Designing a nanobody against an Arthrobacter glutaredoxin family protein

The surface in question was a short helix and the loops around it, on a glutaredoxin family protein from an unclassified Arthrobacter. The binder was a 116-residue nanobody, numbered here sequentially rather than by an antibody scheme. Every structure and every effect on binding was computed, and none was measured.

The target sequence: MTGAVEVFCRTGCGKCSAVRRWLAGLGHPVRMHDVTRDPEAAKRLAELGFTTLPALLTPDGRASAGSDPRTLADQLPMLKTARTDTEPGAPR

The starting nanobody: EVQLVESGGGQVETGGSLRLSCQASGSIDDIIFRAWFRQRPGKEREFVATIGWRIGPTTYGSSVKGRFTISRDNAKSTVYLQMNSLKPEDTAVYYCYAFETSGSSWGQGTQVTVSS

Modelled complex:
Amino acid sequence: MTGAVEVFCRTGCGKCSAVRRWLAGLGHPVRMHDVTRDPEAAKRLAELGFTTLPALLTPDGRASAGSDPRTLADQLPMLKTARTDTEPGAPR
Amino acid sequence: EVQLVESGGGQVETGGSLRLSCQASGSIDDIIFRAWFRQRPGKEREFVATIGWRIGPTTYGSSVKGRFTISRDNAKSTVYLQMNSLKPEDTAVYYCYAFETSGSSWGQGTQVTVSS
């Protein structure tokens, strides 16, 4: 569990499935929490203060909500890709 | 949009019991889960209990587990917090909370005071 990105989702959330796939593509272990069915997940989501799903909690303790990879990477430093840091041709 | 109305707060002596109610109205089908939070004097708002809106079990904050019980009456769109074995440290403003598909809603809060 150390090192996994936690994703809070609900039953029937297509955006949550997309986020899971994106994170797996980055090589991050992912743990999915369905707040519809798991009251511990609902408790944790409420304590984080987020009002929308999906919501992400990275192992460094940072949290953000949303489904857009660029926005999530801006909010959650652990999700910044090596492509961002090593992309050829980046303007100087 | 969901509106939440708390009731049932008041003053009670140590060891006593009190029951809070929170009735939801408006777009209640958007609710995913309901919860109670509290804010003790000088402290951050803290989690008390949660219950799934129409399905799912309950969970509790560690300081209230075994003493407080959250329940629901779906026909009245109401959740309850039964508070037993009350202690002075349970003195707080108690807030009802609903997490919805596109946001969340808070009640206005109800004061609970537990005297020595």
């Amino acid at each position: 569990m150390t090192g996994a990105v936690e994703v809070f989702c609900r039953t029937g959330c297509g955006k949550c499935s997309a986020v899971r796939r994106w994170l797996a593509g980055l090589g991050h272990p992912v743990r999915m929490h369905d707040v519809t069915r798991d009251p511990e997940a609902a408790k944790r989501l409420a304590e984080l203060g987020f009002t929308t799903l999906p919501a992400l909690l990275t192992p460094d303790g940072r949290a953000s909500a949303g489904s857009d990879p660029r926005t999530l990477a801006d909010q959650l430093p652990m999700l910044k890709t090596a492509r961002t840091d090593t992309e050829p041709g980046a303007p100087r | 949009e969901v509106q939440l109305v708390e009731s049932g707060g008041g003053q009670v002596e140590t060891g006593g019991s009190l029951r809070l109610s929170c009735q939801a109205s408006g777009s209640i089908d958007d609710i995913i889960f309901r919860a109670w939070f509290r804010q003790r004097p000088g402290k951050e708002r803290e989690f008390v209990a949660t219950i799934g809106w129409r399905i799912g079990p309950t969970t509790y904050g560690s300081s209230v587990k075994g003493r407080f019980t959250i329940s629901r009456d779906n026909a009245k769109s109401t959740v309850y917090l039964q508070m037993n074995s009350l202690k002075p440290e349970d003195t707080a403003v108690y807030y009802c909370y609903a997490f919805e598909t596109s946001g969340s809603s808070w009640g206005q809060g109800t004061q609970v005071t537990v005297s020595s």

The starting design had no reliably modelled position on the target. Each step added mutations to the incumbent, the best design up to that point, and was compared with it.

1. In the p.Phe33Glu/p.Thr58Arg variant, the predicted interaction with the target was weakened. An aromatic ring in CDR1 became an acid, and a small CDR2 residue became a long base. Neither design docked convincingly, so contacts could not explain the difference.

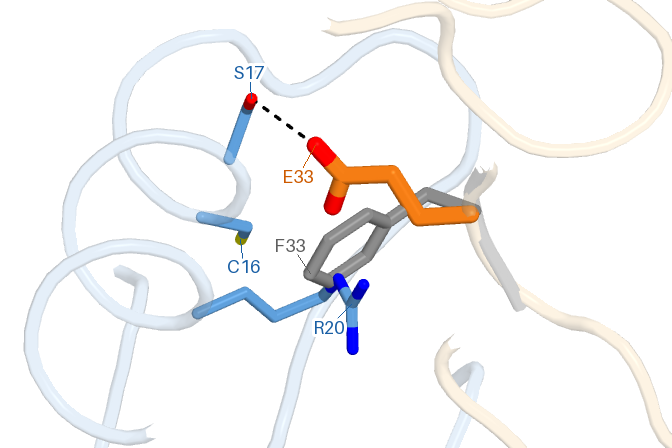
The p.Phe33Glu site near target Cys16, Ser17 and Arg20, with the old binder laid onto the new pose; old side chains are gray, new ones orange and target residues blue. The close-ups each come from a single predicted structure, whose polar contacts are dashed; the text counts only contacts that most of the models share.

2. The p.Phe33Ile/p.Tyr97Leu variant was thought to leave the binder less able to bind. Rings in CDR1 and CDR3 gave way to branched hydrophobic side chains, and the placement remained uncertain.

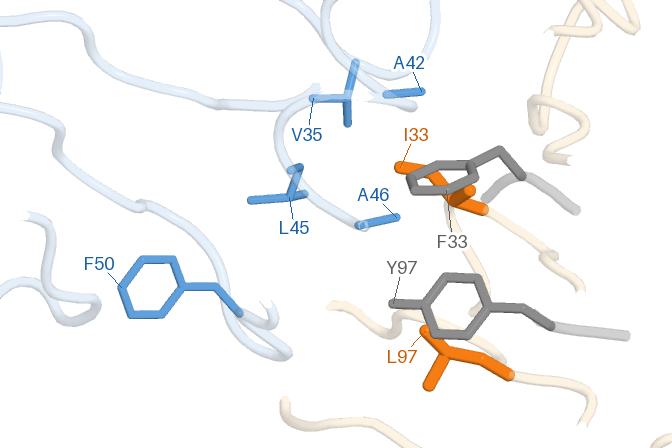
Binder p.Phe33Ile/p.Tyr97Leu with target Val35, Ala42, Leu45, Ala46 and Phe50.

3. As a variant of the incumbent, p.Phe33Ser/p.Phe99Leu/p.Ser102Thr was a weaker binder in the model. It removed rings from CDR1 and CDR3 and added a methyl group to the latter, again with no dependable contacts to interpret.

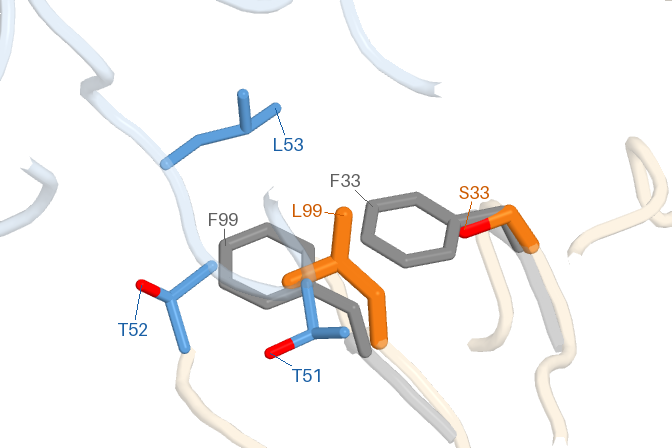
Binder p.Phe33Ser/p.Phe99Leu with target Thr51, Thr52 and Leu53, the old binder laid onto the new pose.

4. When the binder took on p.Ile32Arg/p.Phe99Ile, its predicted engagement was impaired. CDR1 gained a positive charge and CDR3 lost a ring. No clear binding mode emerged, and the starting design remained the incumbent.

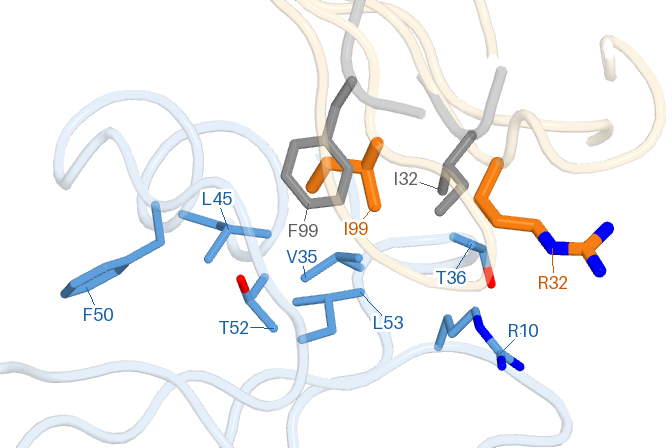
Binder p.Ile32Arg/p.Phe99Ile with target Arg10, Val35, Thr36, Leu45, Phe50, Thr52 and Leu53.

5. Binding with p.Ile55Thr/p.Pro57Gly was predicted to improve greatly, and this design became the incumbent. The nanobody now docked convincingly, yet the two new CDR2 residues made little contact: Thr55 brushed target Thr36 and Arg37, and Gly57 grazed target Pro39. Exchanging rigid proline for flexible glycine may have let the loop settle, although the two mutations were never separated.

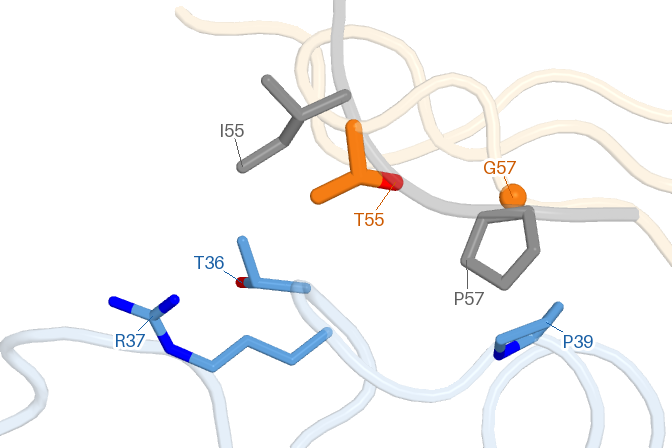
Binder p.Ile55Thr/p.Pro57Gly with target Thr36, Arg37 and Pro39.

6. In the p.Gly57Ala/p.Thr59Ile/p.Phe99Ile variant, the computed interaction was greatly weakened, and the docking became unreliable. In the incumbent, Thr59 of CDR2 lay against target Pro39, Glu40 and Lys43 and hydrogen-bonded to Glu40, while Phe99 covered target Leu45, Thr51, Thr52 and Leu53. Isoleucine offered neither the hydroxyl nor the broad ring, and alanine reduced the backbone freedom at 57. Any of these could have contributed.

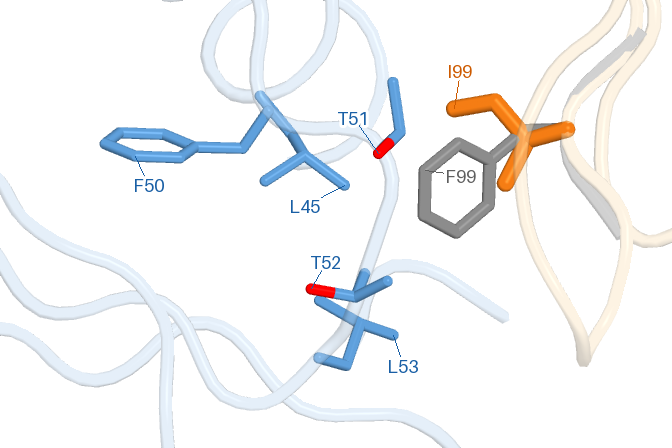
Binder p.Phe99Ile with target Leu45, Phe50, Thr51, Thr52 and Leu53, the variant laid onto the earlier design's pose.

7. The p.Thr50Asn/p.Phe99Ile/p.Gly103Lys variant was thought to be far less able to bind, and its position was no longer well defined. Thr50 in CDR2 had rested on target Pro39, and Gly103 in CDR3 had skimmed target Thr51. Losing the Phe99 ring was again a suspect, but so were the more polar asparagine and the bulky lysine.

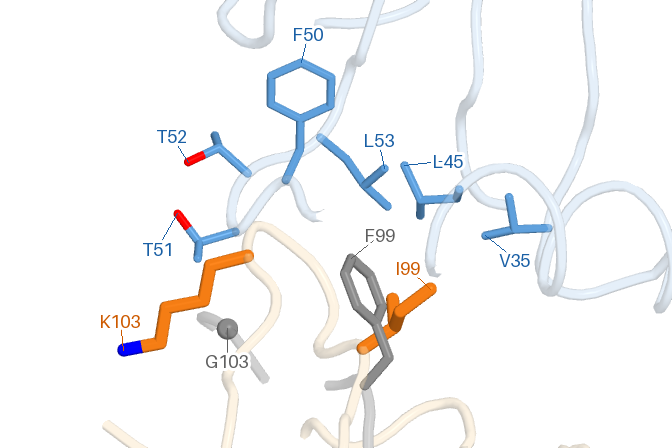
Binder p.Phe99Ile/p.Gly103Lys with target Val35, Leu45, Phe50, Thr51, Thr52 and Leu53.

8. Relative to the incumbent, p.Phe33Leu/p.Thr59His was a much weaker predicted binder, with no trustworthy placement. Phe33 had covered a hydrophobic patch formed by target Val35, Ala42 and Ala46. Leucine may have filled it poorly, or histidine may have been too large to replace Thr59 beside target Glu40.

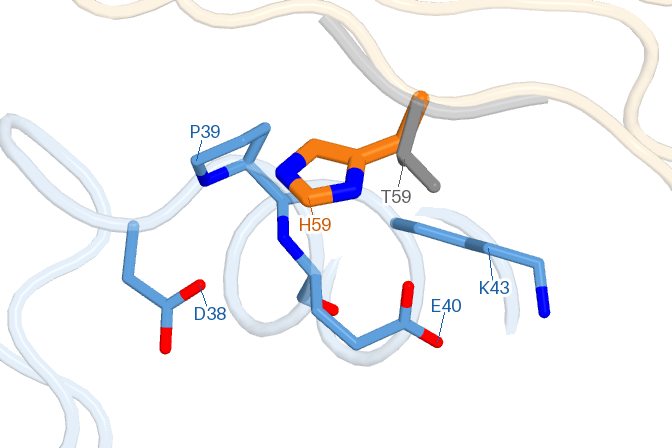
Binder p.Thr59His with target Asp38, Pro39, Glu40 and Lys43, the variant laid onto the earlier design's pose.

9. Once the binder took on p.Thr101Asp/p.Ser104Ile, its modelled engagement was enhanced, and both CDR3 mutations were carried forward. Thr101 had already leaned on target Arg10; aspartate kept that contact and added a salt bridge. Isoleucine met target Thr51 as serine had, but with more nonpolar surface. Either could have supplied the gain.

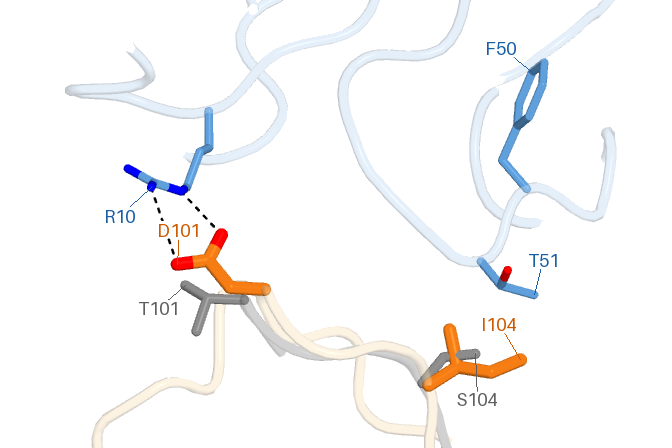
Binder p.Thr101Asp/p.Ser104Ile with target Arg10, Phe50 and Thr51.

10. Predicted binding with p.Gly103Ala/p.Ile104Thr held about level, so the incumbent stayed. Where glycine had only skimmed target Thr51, Ala103 formed a backbone-to-backbone hydrogen bond with it, and Thr104 kept its own contact with that residue. The new bond may have offset the smaller side chain at 104, or neither mattered much.

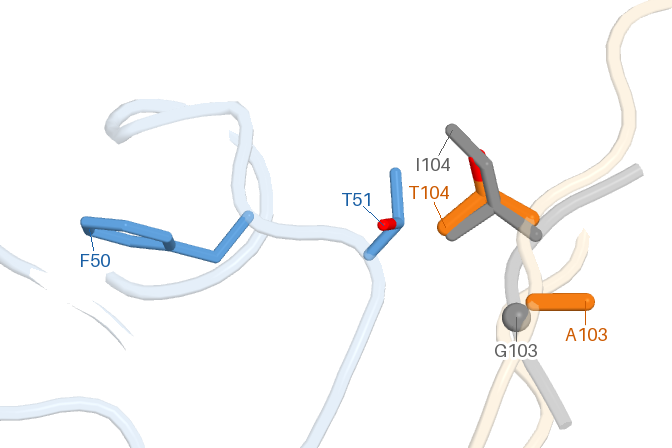
Binder p.Gly103Ala/p.Ile104Thr with target Phe50 and Thr51.

11. In the p.Gly52Leu/p.Trp53Ser/p.Arg54Lys variant, the computed interaction was strengthened, making it the new incumbent. None of these CDR2 positions had made lasting contact before. Now Leu52 lay across target Arg37, Asp38 and Pro39, and Lys54 reached target Thr36, while Ser53 stayed clear. The added packing plausibly outweighed any repulsion between Lys54 and nearby target Arg37, though no mutation was tested alone.

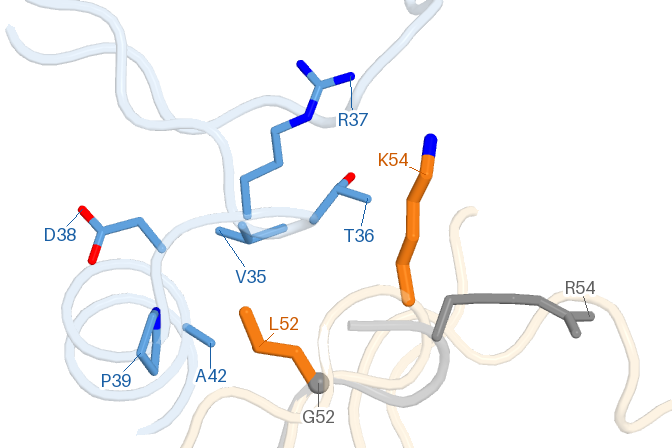
Binder p.Gly52Leu/p.Arg54Lys with target Val35, Thr36, Arg37, Asp38, Pro39 and Ala42.

12. The p.Thr59Met/p.Phe99Glu variant was expected to leave the binder far less able to bind. Met59 kept threonine's neighbours but lost the hydrogen bond to target Glu40. Glu99 retained only target Leu45 from the ring's former contacts, and binder Phe33 lost its hold on target Val35. Placing a charge on a largely nonpolar patch was probably costly, as the missing hydrogen bond may also have been.

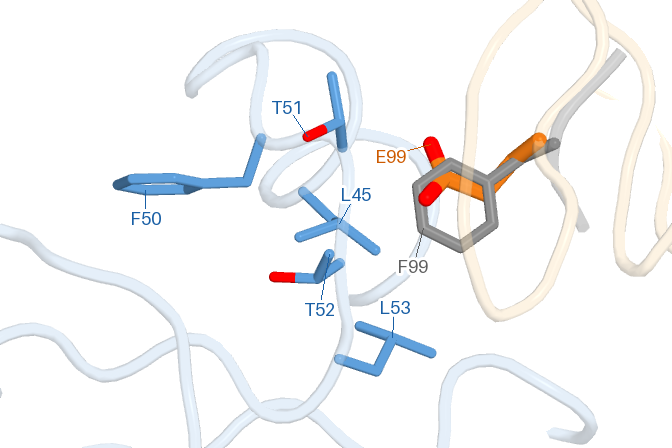
Binder p.Phe99Glu with target Leu45, Phe50, Thr51, Thr52 and Leu53.

13. As a variant of the incumbent, p.Ile32Leu/p.Glu100Met was about equally effective in the model, and was not kept. Leu32 still touched target Arg10 but traded target Val35 for Thr36, with which binder Lys54 lost contact. Position 100 in CDR3 only grazed target Thr51 with either side chain, which may explain why removing its charge had no evident effect.

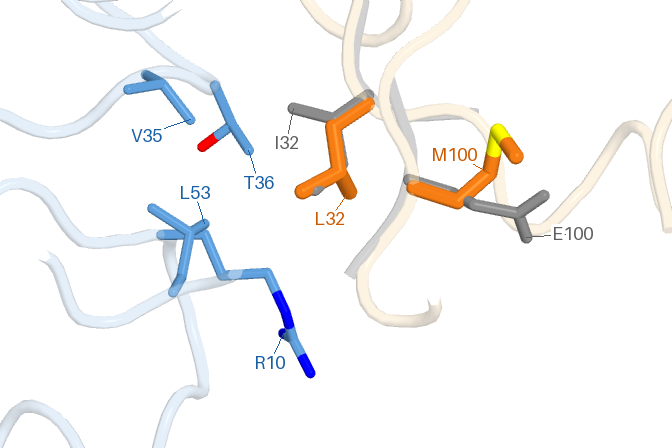
Binder p.Ile32Leu/p.Glu100Met with target Arg10, Val35, Thr36 and Leu53.

14. When the binder took on p.Ile32Leu/p.Ile104Leu, its predicted engagement was roughly preserved, and the incumbent stood. Leu32 shifted as before, Lys54 again left target Thr36, and Leu104 rested on target Thr51 as isoleucine had. Both positions seemed to tolerate a change in branching.

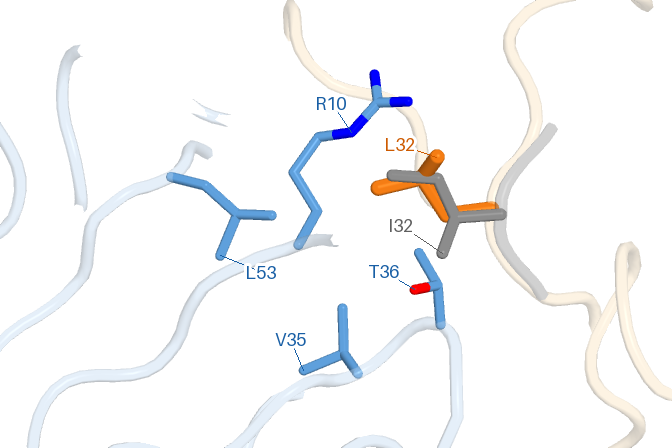
Binder p.Ile32Leu with target Arg10, Val35, Thr36 and Leu53.

15. Binding with p.Tyr97Phe/p.Asp101Tyr was computed to hold about steady, and neither mutation was retained. Phe97 met target Ala46 without needing the hydroxyl. Tyr101 stayed against target Arg10 but gave up the salt bridge, so that bridge appeared dispensable, perhaps because an aromatic ring can also pair well with arginine.

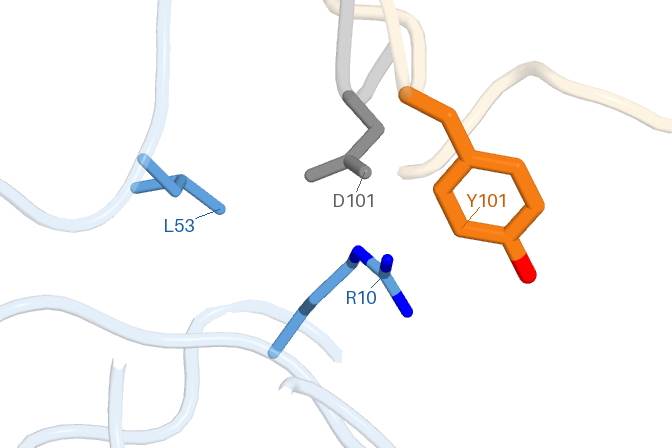
Binder p.Asp101Tyr with target Arg10 and Leu53.

16. In the p.Ile32Leu/p.Phe99Asp variant, the predicted interaction was weakened. The short, charged Asp99 merely brushed target Leu45 and Phe50, abandoning the ring's broad contact. Leu32 touched only target Thr36, which binder Lys54 again lost. Since p.Ile32Leu had been tolerated twice, the loss of Phe99 was the likelier cause.

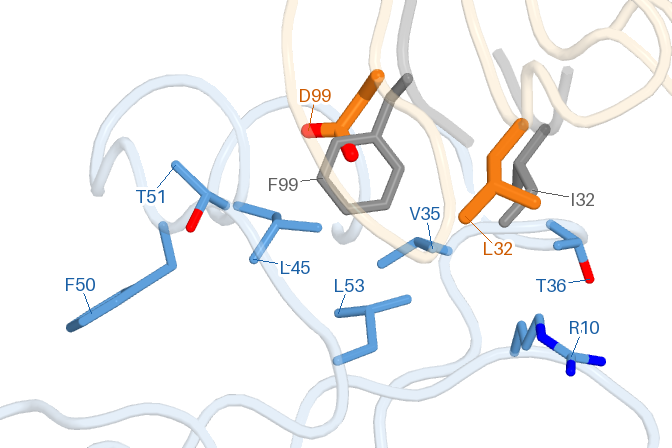
Binder p.Ile32Leu/p.Phe99Asp with target Arg10, Val35, Thr36, Leu45, Phe50, Thr51 and Leu53.

The best design was therefore the incumbent from step 11, carrying p.Gly52Leu/p.Trp53Ser/p.Arg54Lys/p.Ile55Thr/p.Pro57Gly/p.Thr101Asp/p.Ser104Ile. It had a confidently modelled interface and was predicted to bind far better than the start.

Its sequence: EVQLVESGGGQVETGGSLRLSCQASGSIDDIIFRAWFRQRPGKEREFVATILSKTGGTTYGSSVKGRFTISRDNAKSTVYLQMNSLKPEDTAVYYCYAFEDSGISWGQGTQVTVSS

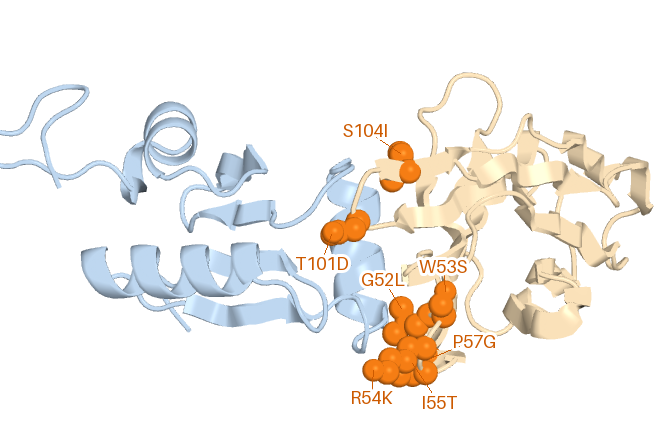
The whole final complex, with the target pale blue, the binder pale orange and side chains that differ from the start as orange spheres.

So what did this target want? The predictions favored an aromatic core, with binder Phe33 over target Val35, Ala42, Leu45 and Ala46, and binder Phe99 over target Leu45 and Thr51 to Leu53. Binder Tyr97 and framework Phe37 also met target Ala46, while framework Phe47 lay on target Lys43 and Glu47. In CDR2, they favored a small hydrogen-bonding threonine at 59 facing target Glu40, a hydrophobic leucine at 52 against target Arg37 to Pro39, and the pairing of Thr55 with Gly57.

The edges were more forgiving. The models accepted isoleucine or leucine at binder position 32, aspartate or tyrosine at 101 beside target Arg10, and isoleucine, leucine or threonine at 104 beside target Thr51. What they disfavored was replacing binder Phe33, Thr59 or Phe99, including putting an acid at 99. Every variant that did so fared worse, although each carried more than one mutation.